The target is an alkylhydroperoxidase from Kurthia.

Target sequence: MTPFQQLLSFDLTVQSLWGKMSEVLEKDNHLSADLKEEVRKTLAQENGCLYCKAKGKPNPRLYDEKMAVCTGYAEAFLKSKGQTPLAVTEVLNDYLTKEEKDELLAFICFITASQYLGALHQLQPIISK

Starting nanobody, numbered sequentially along the chain: QVQLQESGGGLVQPGGSLRLSCAASGRTLSTATTSWFRQAPGKEREFVAVAIWVYGRTFYADSVQGRFTVSRDDAKNTVYLQMNSLKPEDTAVYYCAIYGRFSGRPAKRYWGQGTQVTVSS

Backbone model:
């Protein structure tokens, strides 16, 4: 059981459903797991969860154009708190299918909720060697 | 129809600099995502840089990070690739590109004709 999972121990049904949602959203689907991990790392830089941030920084060296667009959208999301300008969303529409866009938006919202939960609990990094 | 024309290539010594230009017609570049790619003889076309102007973001391939810079001139509808500290391995045909949907068509990439850059003693 991870330190994050323990934050949901107040209700085992909530803990289980949150865990299953994380599992489904983080694996390869319309968007690759690698792309979504870069989005997660981008969000983690600013959402206040030190545990989440410590899992890694974005690595732009690995980016193709789609990764650049999706992580850039996540940065715009962080600034706008969900009121993303139309022009920013239109760039996303140029690179993503409807299914990919819907998945990206759901992933951003779910990860943000998870990172806020970690931030509100002041979840600390795990130091390992 | 969208057309892209690169210019500014040539022969340069190692350590030298070149600035490539990509002029567009049929599309305003400031609302597009513009990219640079290159292809050396016998190799696959490889990513060099992308500028997402609406996001105010640029990304560079690791091999060119810190040496190449993308910029634009909106009045001329032109994008530039400033290439500094050139190395023999930068020798290639350089292409600018834009990607997106235009006039209701499915999204696709539009390529320029390419410009040769040769870095040699």
């Amino acid at each position: 059981m991870t330190p994050f999972q323990q934050l949901l121990s107040f209700d085992l049904t909530v803990q289980s459903l949150w865990g299953k949602m994380s599992e489904v959203l983080e694996k390869d689907n319309h968007l690759s797991a690698d792309l979504k991990e870069e989005v997660r790392k981008t969000l983690a830089q600013e959402n206040g969860c030190l545990y989440c941030k410590a899992k890694g920084k974005p690595n732009p060296r690995l980016y193709d154009e789609k990764m650049a667009v999706c992580t850039g959208y996540a940065e715009a999301f962080l600034k706008s708190k969900g009121q993303t300008p139309l022009a920013v969303t239109e760039v996303l529409n140029d690179y993503l299918t409807k299914e990919e866009k819907d998945e990206l938006l759901a992933f951003i919202c779910f990860i943000t909720a998870s990172q806020y939960l970690g931030a509100l609990h002041q979840l600390q990094p795990i130091i390992s060697k | 129809q969208v057309q892209l024309q690169e210019s500014g290539g040539g022969l340069v010594q190692p350590g030298g600099s070149l600035r490539l230009s990509c002029a567009a017609s049929g599309r305003t570049l400031s609302t597009a995502t513009t990219s640079w790619f290159r292809q050396a003889p016998g190799k696959e076309r490889e990513f060099v840089a992308v500028a997402i102007w609406v996001y105010g973001r640029t990304f560079y391939a690791d091999s060119v990070q810190g040496r190449f810079t993308v910029s634009r001139d909106d009045a001329k509808n032109t994008v530039y690739l400033q290439m500094n500290s050139l190395k023999p391995e930068d020798t290639a045909v350089y292409y600018c590109a834009i990607y997106g949907r235009f006039s209701g068509r499915p999204a696709k990439r539009y390529w320029g004709q390419g410009t040769q850059v040769t870095v040699s003693s």

All structures and binding outcomes here are computed predictions, and none has been measured.

The first round tries R109S in the binder's CDR3, where the arginine forms a salt bridge with target E65. According to the prediction, the mutation makes the binder far worse at holding the target. The variant has no reliable placement, probably because serine lacks both the charge and the reach to pair with the glutamate.

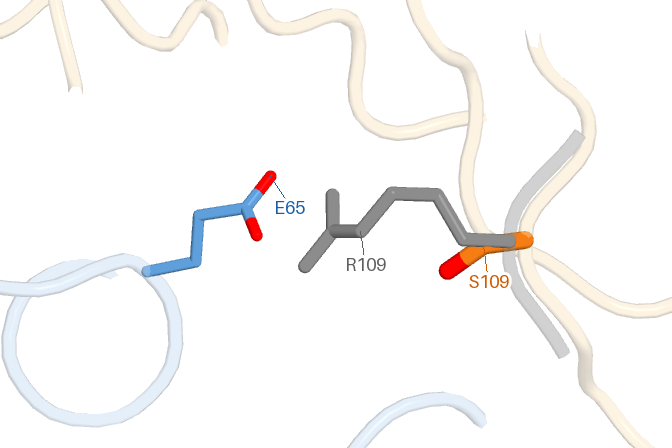
R109S beside target E65, overlaid on the earlier pose, with the old side chain gray, the new one orange and target residues blue. Dashes in these pictures mark polar contacts in a single prediction; the text counts only contacts that most of the models share.

Next comes Y55K in CDR2. The tyrosine rests against target V69, G72, Y73, V88 and V91 and hydrogen-bonds to the backbones of V69 and V88. The variant is predicted to perform far worse than the incumbent, still the starting design. Its position is uncertain, but this patch is largely nonpolar, and burying a charge there is likely costly.

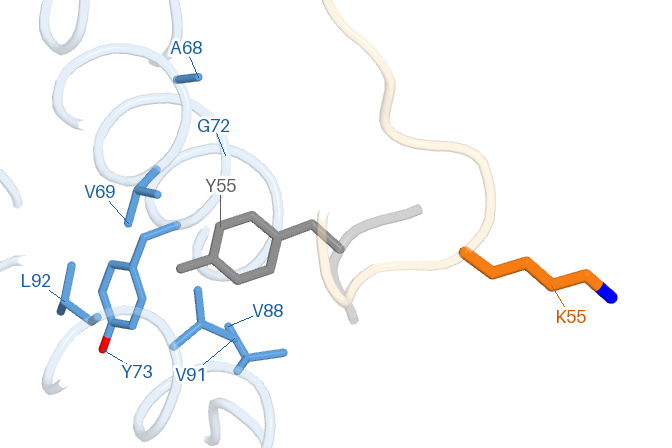
Y55K overlaid on the earlier pose, among target V69, G72, Y73, V88 and V91.

Round three combines T33F in CDR1 with I52F in CDR2. Binder T33 touches target Y95, while I52 sits against A68 and V69. The pair renders the binder less sticky in the model, with no dependable pose. The rings may crowd the interface, though either could be responsible.

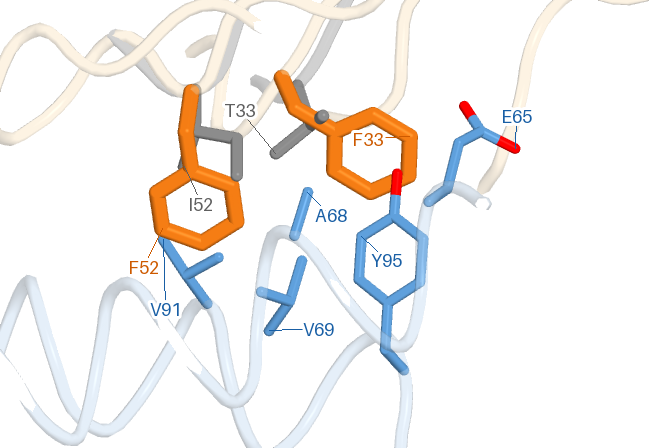
T33F and I52F overlaid on the earlier pose, near target A68, V69 and Y95.

R109L replaces the arginine that pairs with target E65 with a hydrophobic side chain. For this variant, the modelled interface binds worse, and its geometry is unresolved. The drop is smaller than with serine, but leucine's bulk seems unable to replace the charge.

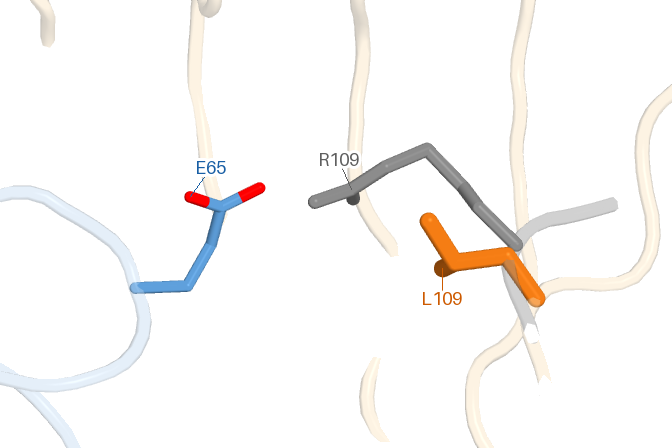
R109L next to target E65.

Round five makes two CDR3 mutations, A107K and R109T. The alanine only grazes target D94, while the arginine bridges to E65. According to the prediction, the binder becomes far worse at holding the target. No trustworthy pose emerges. Losing the arginine could explain this alone, and a lysine nearby does not rescue it.

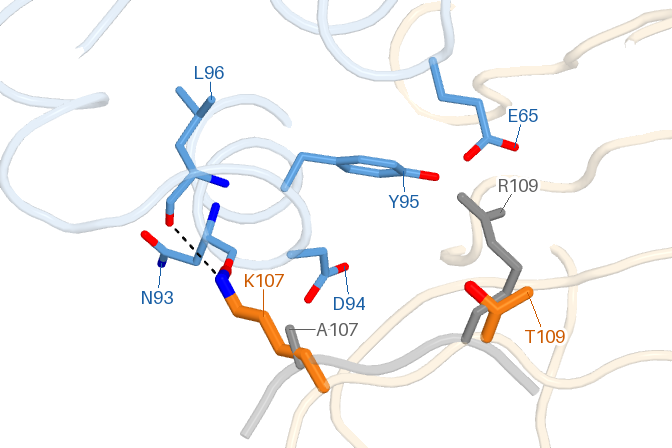
A107K and R109T near target E65 and D94.

R57H in CDR2 arrives with Y99R in CDR3. Binder R57 forms a salt bridge with target E75, and Y99 lies against D94 and Y95. The variant's predicted performance is on par with the incumbent, which stays. H57 touches G72 and E75 without a salt bridge, and R99 keeps contact with Y95. Elsewhere, binder I52 reaches V91 and R101 pairs with E90, so gains may offset losses.

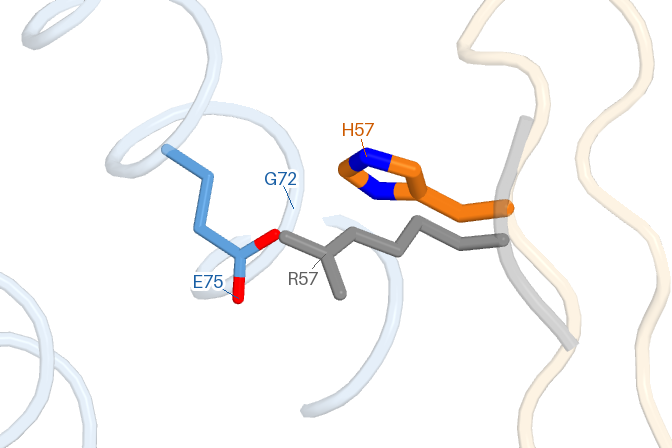
R57H with target G72 and E75.

Round seven tests I52W and R101E. Binder I52 nestles against target A68 and V69, while R101, in CDR3, brushes N93 and D94. Together the mutations leave the binder far less sticky in the model, and it cannot be placed reliably. Tryptophan may be too large, glutamate may be repelled by D94, or both.

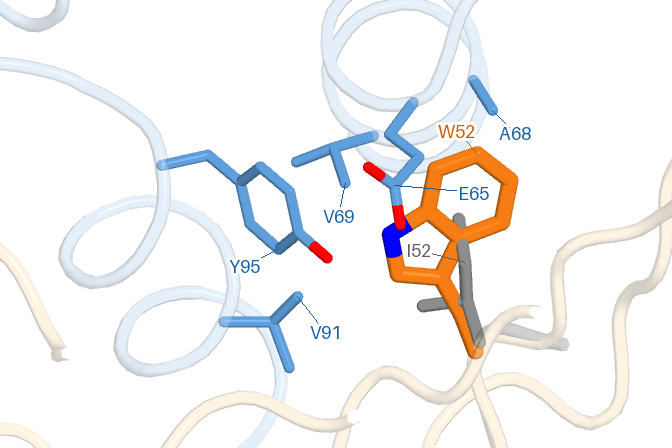
I52W overlaid on the earlier pose, near target A68 and V69.

Y55F removes the hydroxyl from the tyrosine that sits in the nonpolar patch and bonds to the backbones of target V69 and V88. The interface is predicted to bind about the same, and the mutation is not kept. The ring still meets V69, G72, Y73 and V88, but the hydrogen bonds disappear, as does the salt bridge from binder D62 to target R61. Nonpolar contact appears to matter more here than the hydroxyl.

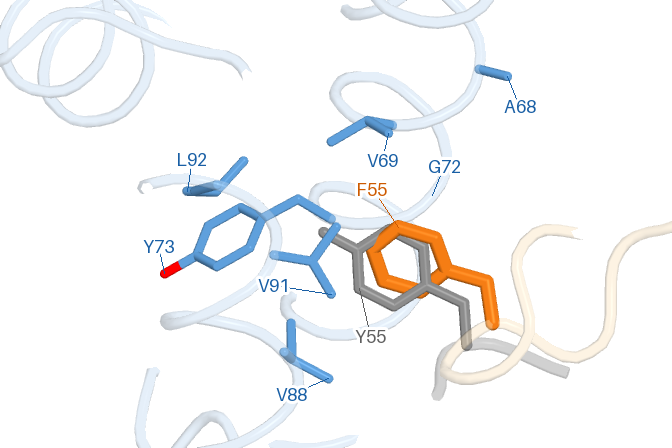
Y55F among target V69, G72, Y73 and V88.

Round nine pairs S35T in CDR1 with Y99E. The serine hydrogen-bonds to target E65, and the tyrosine contacts D94 and Y95. According to the prediction, these mutations make the binder worse at holding the target. With the pose uncertain, the cause is a guess: glutamate brings negative charge toward D94, and threonine's extra methyl could disturb the bond to E65.

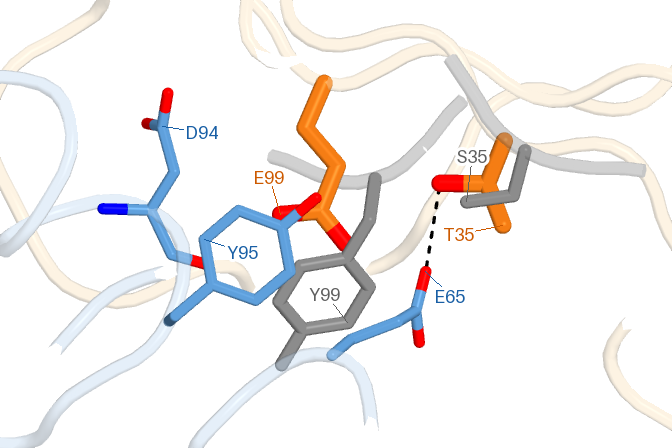
S35T and Y99E near target E65, D94 and Y95.

R57K and F59V both change CDR2. The arginine pairs with target E75, and the phenylalanine covers P60, Y63 and A68. This variant is predicted to outperform the incumbent and takes its place, so both mutations carry forward. K57 preserves the salt bridge and adds contact with A68 and G72. V59 gives up P60 but keeps Y63 and A68, while binder I52 gains V91. Slimmer side chains may let the loop settle against the target's helices, though neither mutation can be credited alone.

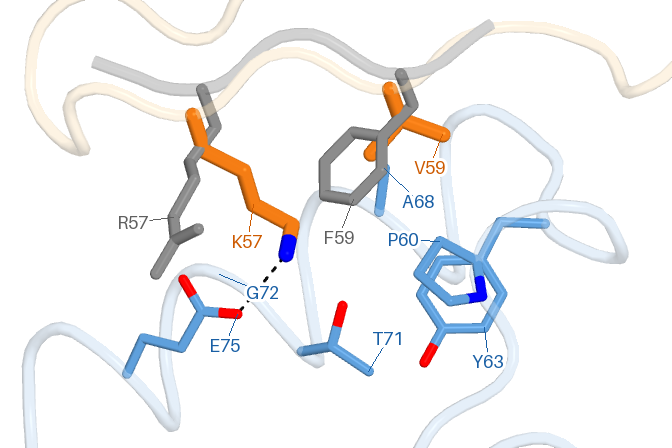
R57K and F59V with target P60, Y63, A68, G72 and E75.

Round eleven tries Y99M by itself, replacing the ring that leans on target D94 and Y95. In the model, it renders the binder far stickier, and the variant becomes the incumbent. Methionine touches the same residues, so the contacts do not explain the gain. Perhaps a flexible, uncharged chain fits this surface more comfortably than a rigid ring.

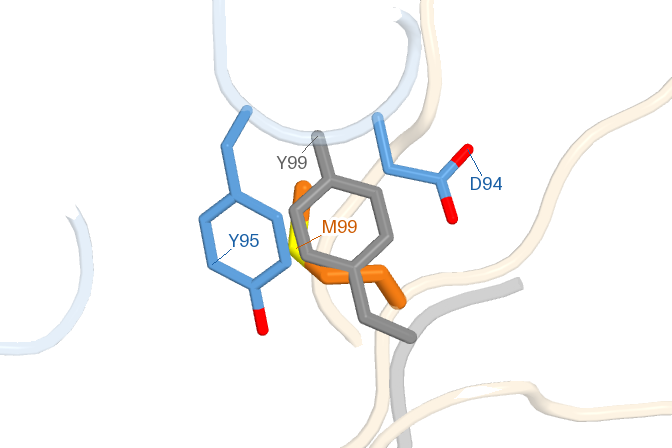
Y99M against target D94 and Y95.

S35G and R101T follow. Binder S35 hydrogen-bonds to target E65, and in the incumbent R101 forms salt bridges with E90 and D94. For this variant, the computed interface binds far worse. Glycine makes no lasting contact, and threonine only skims D94. Stripping partners from these acidic residues is the likely cause, though the share of each mutation is unknown.

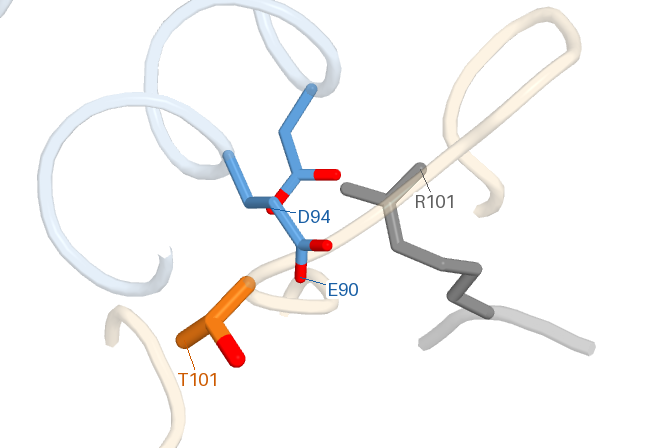
R101T near target E90 and D94, with the old binder overlaid on the new pose.

Round thirteen combines S35R and R109F, replacing the serine that hydrogen-bonds to target E65 and the arginine that pairs with it. According to the prediction, the binder is far worse at holding the target, and no convincing pose is found. An arginine at 35 does not make up for the one removed from 109, possibly because it is too long for the serine's space.

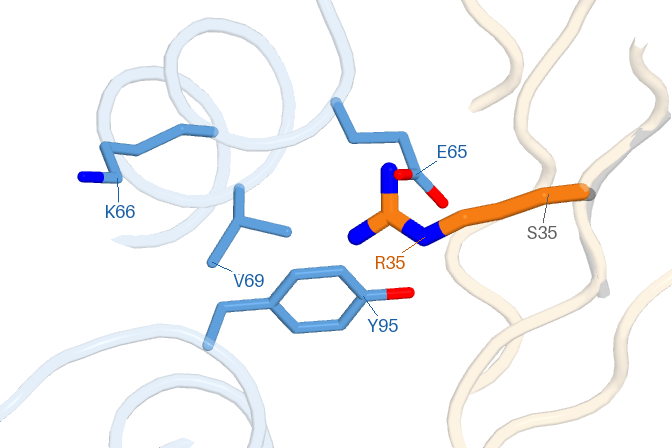
S35R overlaid on the earlier pose, near target E65, K66, V69 and Y95.

Y55I returns to the CDR2 tyrosine, which now bonds to the backbone of target V69 and lies against V69, G72, Y73, V88 and V91. The variant is predicted to perform better than the incumbent and replaces it. Isoleucine touches only G72 and V88. Meanwhile, contact with V91 passes from binder I52 to T33, and R101 gains a hydrogen bond to the backbone of N93. A compact hydrophobe may let the other loops seat better, which fits the tolerance of phenylalanine and the loss with lysine.

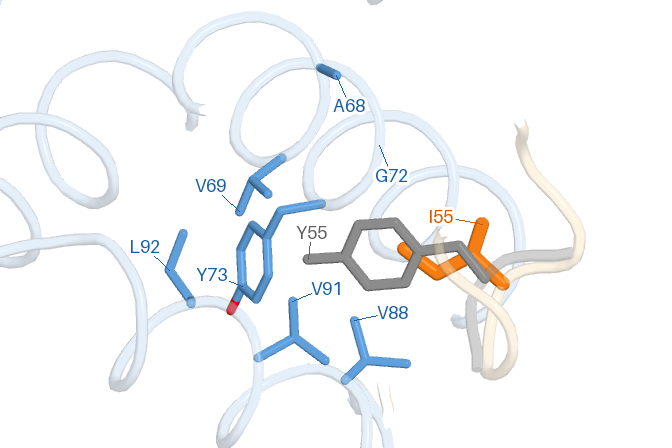
Y55I among target V69, G72, Y73, V88 and V91.

Round fifteen changes CDR3 with R101Q and R109D. Binder R101 bonds to the backbone of target N93 and pairs with D94, while R109 pairs with E65. The mutations make the binder far less sticky in the model, leaving its placement unclear. Neither new residue can form the old salt bridge, and aspartate probably repels E65.

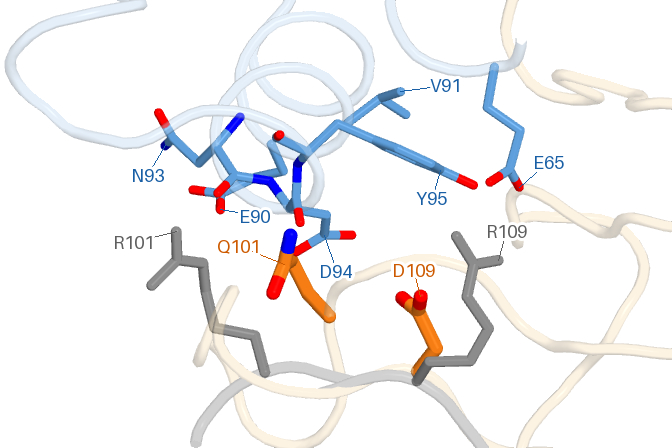
R101Q and R109D overlaid on the earlier pose, near target E65, N93 and D94.

T31D alters a CDR1 residue that has no consistent contact with the target. The modelled interface binds about the same, so the incumbent stays. Aspartate also makes no lasting contact, and although binder R101 regains its salt bridge with E90, no clear benefit follows. This position is probably too far from the target to matter much.

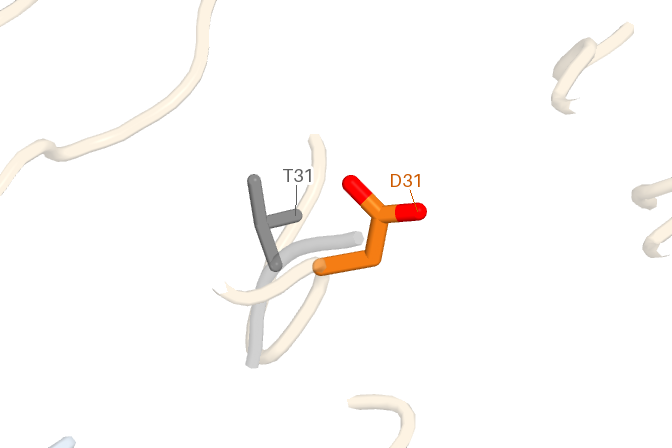
T31D, with no target residue close enough to be drawn.

R109E reverses the charge of the binder residue that bridges to target E65. According to the prediction, it makes the binder far worse at holding the target. There is no reliable pose, as might be expected when an attractive pair becomes two neighboring negative charges.

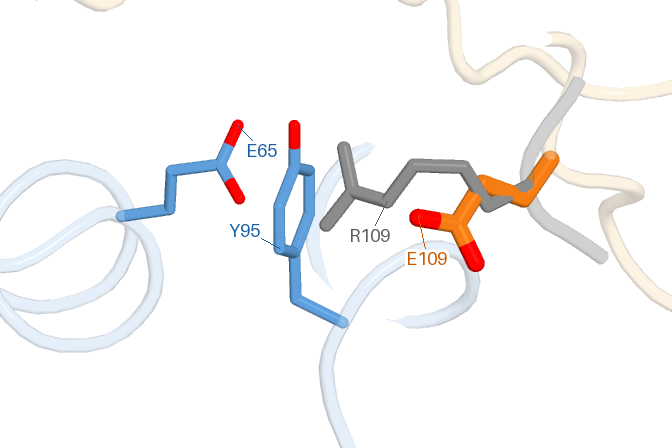
R109E near target E65 and Y95.

The best design overall is the incumbent from round fourteen, carrying Y55I, R57K, F59V and Y99M. It is predicted to bind far better than the start, with a confidently modelled interface.

Final sequence: QVQLQESGGGLVQPGGSLRLSCAASGRTLSTATTSWFRQAPGKEREFVAVAIWVIGKTVYADSVQGRFTVSRDDAKNTVYLQMNSLKPEDTAVYYCAIMGRFSGRPAKRYWGQGTQVTVSS

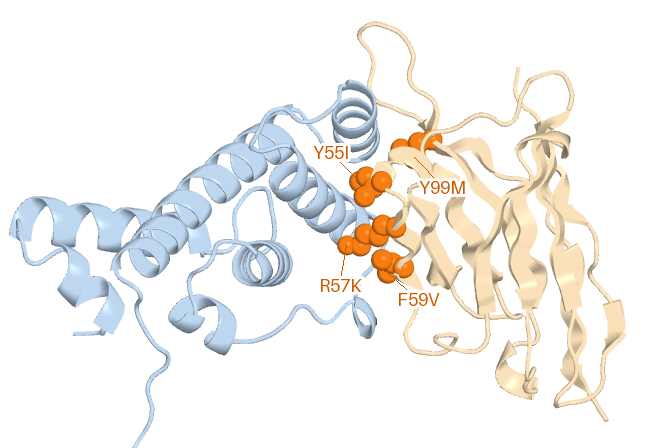
The final complex, with the target pale blue, the binder pale orange and side chains that differ from the start shown as orange spheres.

The predictions favor a binder that meets this target's acidic residues with positive charge. The clearest need is arginine at binder position 109, facing target E65: every variant without it loses ground, though lysine is untested there. Binder S35 also bonds to E65, R101 pairs with D94, and K57 pairs with E75. These three are worth keeping, but the evidence is softer because each changes only alongside another mutation.

On the nonpolar surface, the predictions favor modest hydrophobic side chains. Methionine at binder 99, against target D94 and Y95, gives the largest gain, and isoleucine at 55, against G72 and V88, adds to it. Binder I52 covers A68 and V69, while V59, introduced together with K57, covers Y63 and A68. Avoid lysine at 55 and acidic residues facing E65, and be wary of acids near D94 or large rings at 33 and 52. A design with more contacts is not necessarily predicted to bind better, since fit and matching charge appear to count for more.